# Mutating a nanobody against a bovine lipoyl domain

The target was the lipoyl-binding domain of the dihydrolipoyllysine-residue acetyltransferase component of the Bos taurus pyruvate dehydrogenase complex.

Target sequence: HQKVPLPSLSPTMQAGTIARWEKKEGEKINEGELIAEVETDKATVGFESVEECYMAKILVAEGTRDVPVGAIICITV

Starting nanobody (VHH, 119 residues): QVQLQESGGGLVQAGGSLRLSCAASGYTVSTGAMGWYRQAPGKEREFVAAIFRRGHIYYADSVKGRFTISRDNAKNTVYLQMNSLKPEDTAVYYCAAIEFRRGSTDFYWGQGTQVTVSS

Modelled complex:
């Protein structure tokens, strides 16, 4: 399994809000598919998967504010 | 080696339009993430727009409805159409190639093109 960190979506991004999860636990995730929408103070940007996997566990609820870049937000298999 | 060359900047009056181009080499625009960022004097470089590998497009709140990002895969080039320009859009605009990796994100930058919007 893989511990998935909140990625940097901009060079100055330090934190973000998980505005919406686009995948449910148990769902297949294809490479390039949208996993979540991440909100910063100036934009909402998608977090897209870099690989084919399955969503095993969501660790950070929608609406959780100020999630640091690098914090583990979900587990995939 | 990734090389990005921006063009199309200049001086324009408020309410006007400009189209920026970013020609890429060493990076395939059609299968990669590309973005536009800008930096005004004394400020941090900020996100403007991006087009990701499956074609999803994102904009900064301040430019939604006015700017349009697009790509021409045959020319390996990304564009930023900027309409209804405002003085606060004045900045050096940078094209970026964005590589999302497991656990990190790498940004590859062009040299920038100046956009100046006069009132």
């Amino acid at each position: 399994h893989q511990k998935v960190p909140l990625p940097s979506l901009s060079p100055t991004m330090q934190a973000g809000t998980i505005a919406r999860w686009e995948k449910k636990e148990g769902e297949k995730i294809n490479e390039g598919e949208l996993i979540a929408e991440v909100e910063t103070d100036k934009a909402t940007v998608g977090f897209e998967s870099v690989e084919e996997c399955y969503m095993a566990k969501i660790l950070v609820a929608e609406g959780t504010r100020d999630v640091p870049v690098g914090a583990i937000i979900c587990i995939t298999v | 080696q990734v090389q990005l060359q921006e063009s199309g900047g200049g001086l324009v009056q408020a309410g006007g339009s400009l189209r920026l181009s970013c020609a890429a080499s060493g990076y395939t625009v059609s299968t990669g993430a590309m973005g536009w960022y800008r930096q005004a004097p004394g400020k941090e470089r900020e996100f403007v727009a991006a087009i990701f590998r499956r074609g999803h497009i994102y904009y900064a709140d301040s430019v939604k409805g006015r700017f349009t990002i697009s790509r021409d895969n045959a020319k390996n080039t990304v564009y930023l159409q900027m309409n209804s320009l405002k003085p606060e859009d004045t900045a050096v605009y940078y094209c970026a190639a964005i590589e999302f990796r497991r656990g990190s994100t790498d940004f590859y930058w062009g040299q920038g093109t100046q956009v100046t919007v006069s009132s």

All structures and binding outcomes here were computed, not measured. Numbering runs sequentially along each chain, without an antibody scheme.

The starting nanobody set its framework residues Tyr37, Glu44 and Trp109 against the target's Ser10–Thr12 loop, while Glu46, Phe47 and Asp61 met target Lys42, Ala43 and Val45. CDR2 covered target Glu31, Gly32 and the Val45–Glu48 strand. CDR3 lay along target Ser8–Pro11 and reached Gln2 and Glu51. Each round mutated the best design so far, called the parent.

## CDR2 and CDR3 around the target's glutamates

Round 1 introduced R53K and F100I, and the variant was predicted to associate far less readily than the parent. Binder Lys53 kept the salt bridge to target Glu31. Binder Phe100 had rested on target Leu9, whereas Ile100 touched Val50. The binder also lost Tyr58's hydrogen bond to target Glu48 and Arg102's salt bridge to target Glu51. Removing the ring may have unsettled CDR3, but neither mutation was isolated.

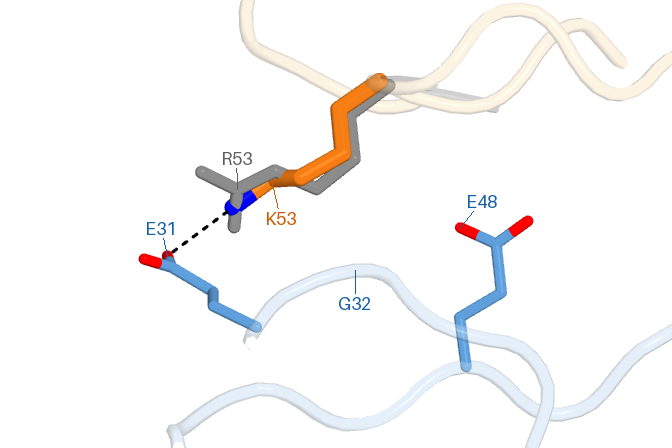
R53K beside target Glu31, Gly32 and Glu48, with the old side chain gray, the new one orange and target residues blue. Dashes in these pictures mark polar contacts in a single prediction; the text goes by what most predictions agree on, which may be fewer bonds.

In round 2, F52H with R54K made predicted binding little different, so the parent stayed. Binder His52 gave up phenylalanine's contact with target Val45 but hydrogen-bonded to Glu48, which lost its bonds to binder His56 and Tyr58. Lys54 remained against target Gly32 without arginine's bond to the Glu31 backbone. Gains and losses may have cancelled.

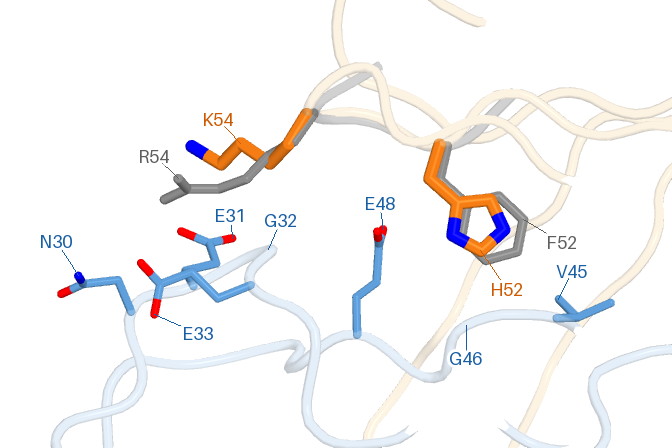
F52H and R54K near target Glu31, Gly32, Val45 and Glu48.

Round 3 changed the binder by I57T and T105A, and a large predicted impairment followed. Binder position 57 had no steady target contact before or after. Thr105 had hydrogen-bonded to the backbone of target Ser8, which Ala105 only grazed, and His56 lost its bond to target Glu48. Either the smaller side chain at 105 or an indirect disturbance of CDR2 could have been responsible.

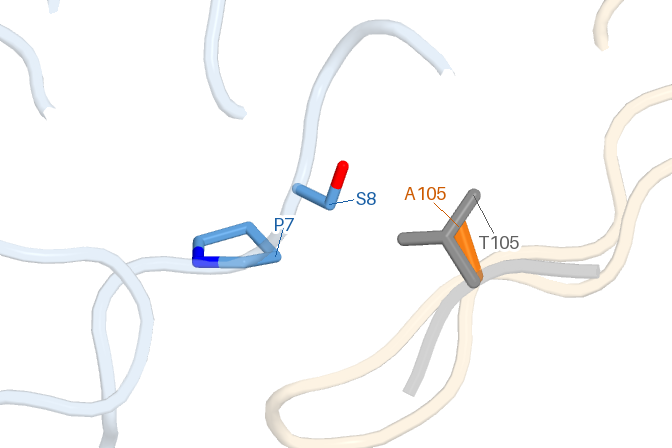
T105A beside target Pro7 and Ser8.

Round 4 put F52H, H56N and Y58F in the nanobody: a better predicted binder, and the new parent. His52 took over hydrogen bonding to target Glu48 from binder positions 56 and 58. Asn56 and Phe58 both gained contact with target Leu34, and Phe58 still covered Val45 and Gly46. The combination plausibly gave the glutamate a polar partner while burying more nonpolar surface, though no single mutation could be credited.

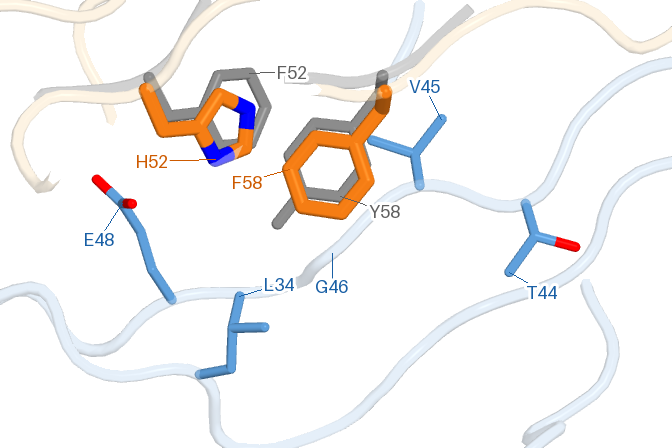
Y58F and F52H with target Leu34, Val45, Gly46 and Glu48.

## Contacts at target Pro11 and Glu31

In round 5, the R54L, R102Y and F107Y variant performed far worse than the parent in the prediction. In the parent, Arg54 had bonded to the target's Glu31 backbone, Arg102 had paired with target Glu51, and Phe107 had covered target Ser10 and Pro11. The variant could not be placed reliably, so its contacts offered no explanation.

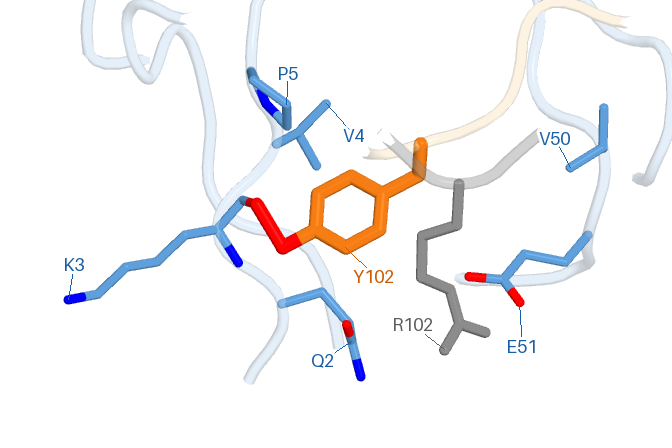
R102Y near target Gln2, Val50 and Glu51.

Round 6 tested F107Y alone, and modelled engagement of the target waned sharply. Again no dependable binding arrangement emerged. One added hydroxyl was enough, perhaps because it was costly to bury where the binder's phenyl ring had met target Ser10 and Pro11. This mutation could have accounted for round 5, leaving the effects of those arginine replacements unresolved.

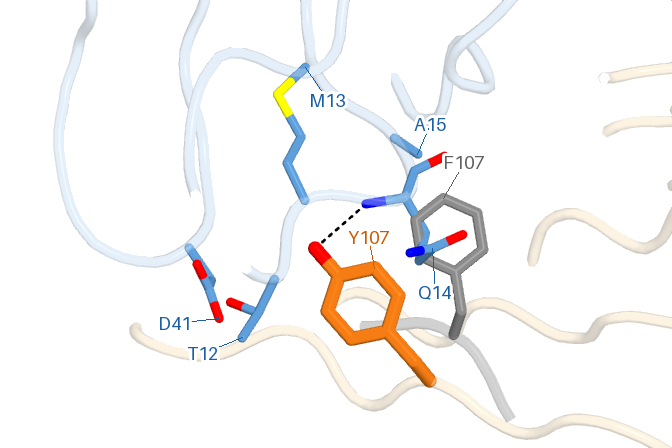
F107Y with target Thr12, Met13, Gln14 and Asp41, the old binder overlaid on the new pose.

The R53F variant of round 7 was predicted to associate far less readily than the parent. Binder Phe53 still touched target Gly32 but could not replace arginine's salt bridge to Glu31, and binder Asn56 and Phe58 both left target Leu34. A positive charge probably suited this acidic loop, although keeping one had not been sufficient in round 1.

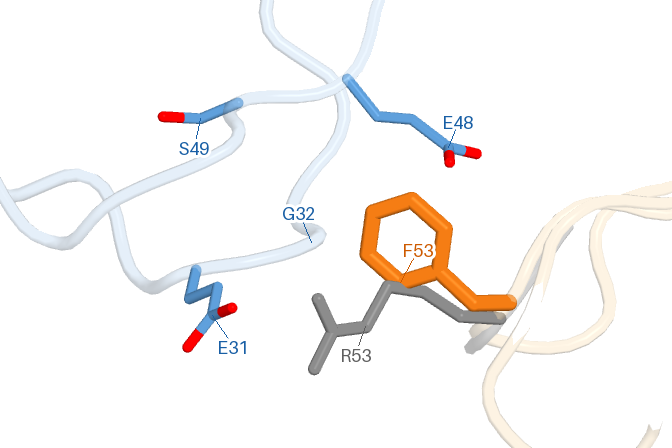
R53F near target Glu31, Gly32 and Glu48.

## The Pro7–Leu9 loop and Glu48 of the target

In round 8, T105N made predicted binding slightly weaker. Binder Asn105 hydrogen-bonded to the target's Ser8 backbone just as threonine had, so the contacts did not explain the small difference.

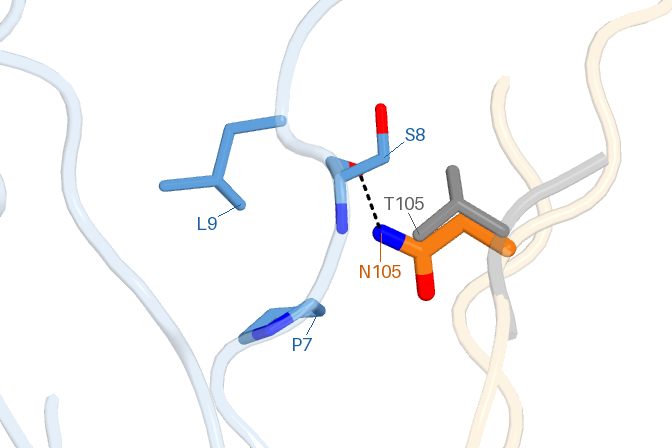
T105N beside target Pro7, Ser8 and Leu9.

Round 9 changed the binder by A33T; predicted binding was enhanced, and the mutation was carried forward. In CDR1, Ala33 had made no steady target contact, whereas Thr33 hydrogen-bonded to target Glu48. Binder His52, Phe58 and Phe100 gained contacts with target Leu34, Glu37 and Leu9, respectively. A short hydroxyl-bearing side chain apparently reached the carboxylate without crowding its neighbors.

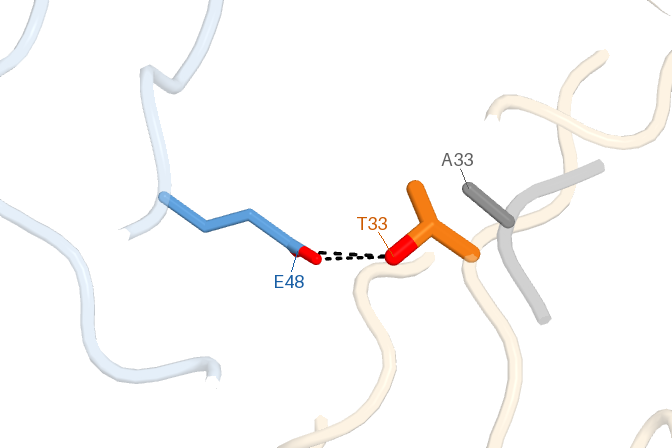
A33T beside target Glu48.

Round 10 placed T105M in the nanobody: a far poorer predicted binder than the parent. Met105 touched target Leu9 but gave up the Ser8 backbone bond. Binder Phe100 lost target Leu9, and Phe107 lost target Ser10, suggesting that the long side chain displaced useful aromatic packing.

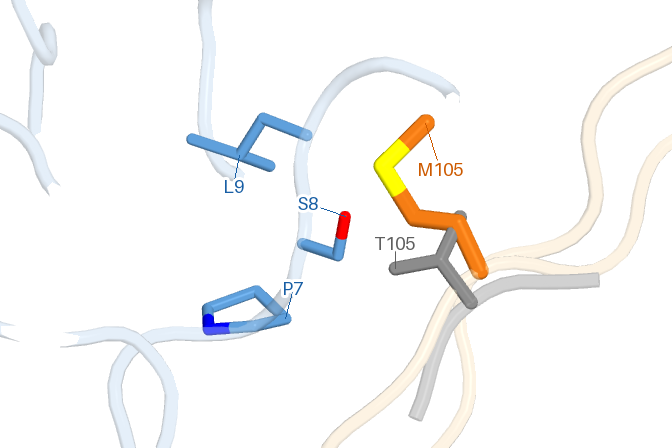
T105M with target Pro7, Ser8 and Leu9.

In round 11, the T33R variant was computed to perform far worse than the parent. Despite its charge, binder Arg33 formed no salt bridge with target Glu48, lost threonine's hydrogen bond, and only brushed Leu9, Val45 and Gly46. Binder His52 came away from target Leu34 and Gly46. Arginine was probably too long for a site that accommodated alanine and threonine.

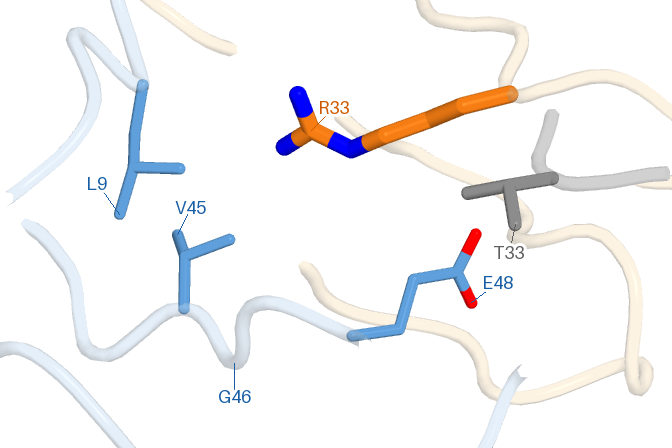
T33R among target Leu9, Val45, Gly46 and Glu48.

With T31N and T105V in round 12, predicted engagement intensified, and the variant became the parent. Binder position 31 had no steady target contact either way. Val105 exchanged the bond to the target's Ser8 backbone for packing against Pro7. Valine resembles threonine in shape, and its nonpolar surface suits a proline ring. Alongside the alanine, asparagine and methionine results, this suggested that a compact, beta-branched shape mattered more than the hydrogen bond, though T31N may have contributed.

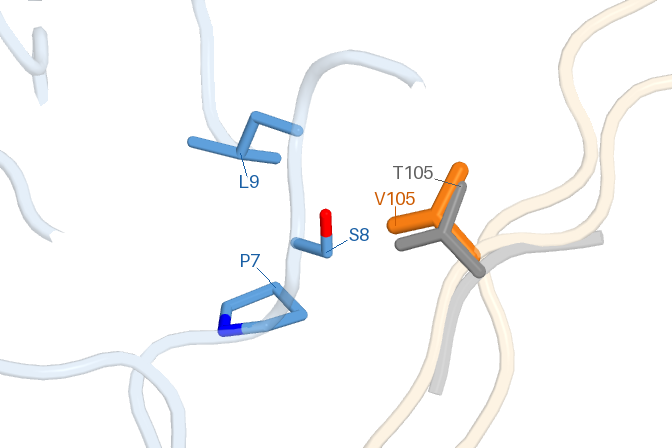
T105V beside target Pro7, Ser8 and Leu9.

## The binder's loop arginines and their neighbors

Round 13 combined R54Y, R102Q and G103I, giving a variant expected to associate far less readily than the parent. Binder Tyr54 preserved arginine's contacts with target Glu31–Glu33, and Ile103 leaned on target Pro5, which glycine had scarcely reached. Gln102 hydrogen-bonded to target Gln2 but lacked the Glu51 salt bridge. Binder Arg53 also lost its bridge to target Glu31, and Tyr37 left target Pro11. The lost charge pairs plausibly outweighed the gains, but the mutations were not separated.

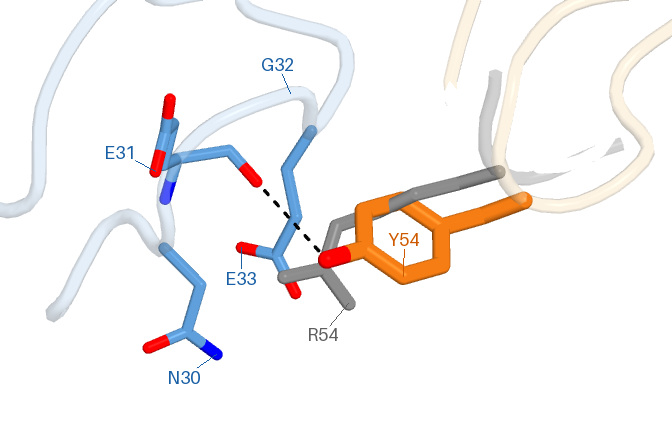
R54Y beside target Asn30, Glu31, Gly32 and Glu33.

In round 14, F100M, R101L and R102L made predicted binding far weaker. In the parent, Phe100 had nestled against target Leu9, Phe47 and Glu48, Arg101 had skimmed target Val50, and Arg102 had paired with target Glu51. No reliable placement of the variant emerged. Removing both the ring and the positive charges may have left CDR3 poorly anchored.

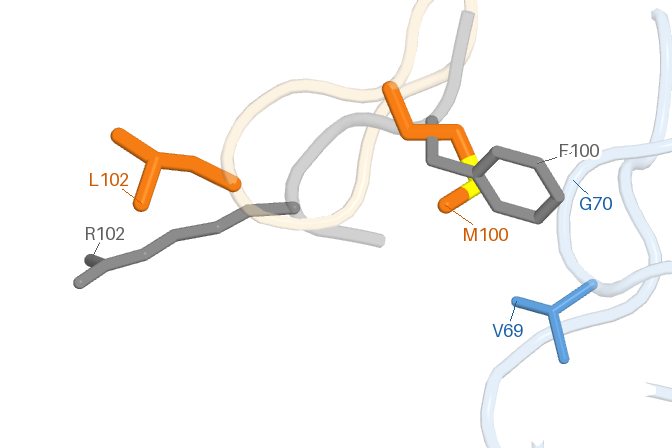
F100M and R102L with target Val69 and Gly70, the old binder overlaid on the new pose.

## The whole interface

The best design came from round 12 and was predicted to bind far better than the start, with a confidently modelled interface. It carried T31N, A33T, F52H, H56N, Y58F and T105V.

Final sequence: QVQLQESGGGLVQAGGSLRLSCAASGYTVSNGTMGWYRQAPGKEREFVAAIHRRGNIFYADSVKGRFTISRDNAKNTVYLQMNSLKPEDTAVYYCAAIEFRRGSVDFYWGQGTQVTVSS

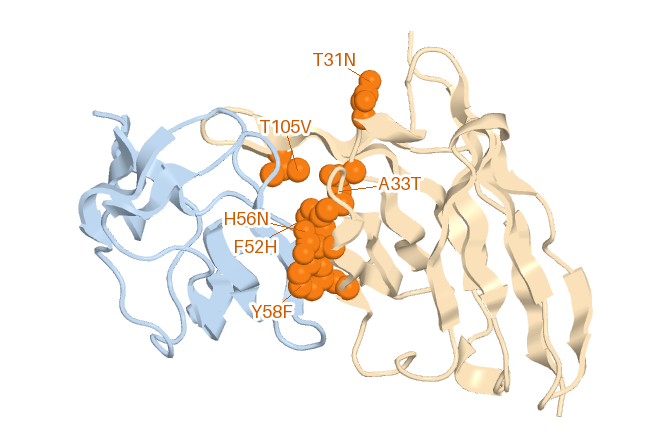
The final complex, with the target pale blue, the binder pale orange and side chains that differ from the start as orange spheres.

The predictions favored modestly sized hydrogen-bond donors, binder Thr33 and His52, around target Glu48, with Asn56 and Phe58 covering target Leu34. The best designs retained Arg53 and Arg102 opposite target Glu31 and Glu51. Along the target's Pro7–Pro11 loop, the preferred binder residues were phenylalanines at 100 and 107 and a small branched side chain at 105. The framework contacts around target Pro11 and Lys42 remained in the final design, though those binder residues were never mutated.

The predictions most clearly disfavored long side chains at binder positions 33 and 105, tyrosine at 107 and phenylalanine at 53. Replacing Phe100 or Arg102 also accompanied large predicted losses, but only in combination with other mutations.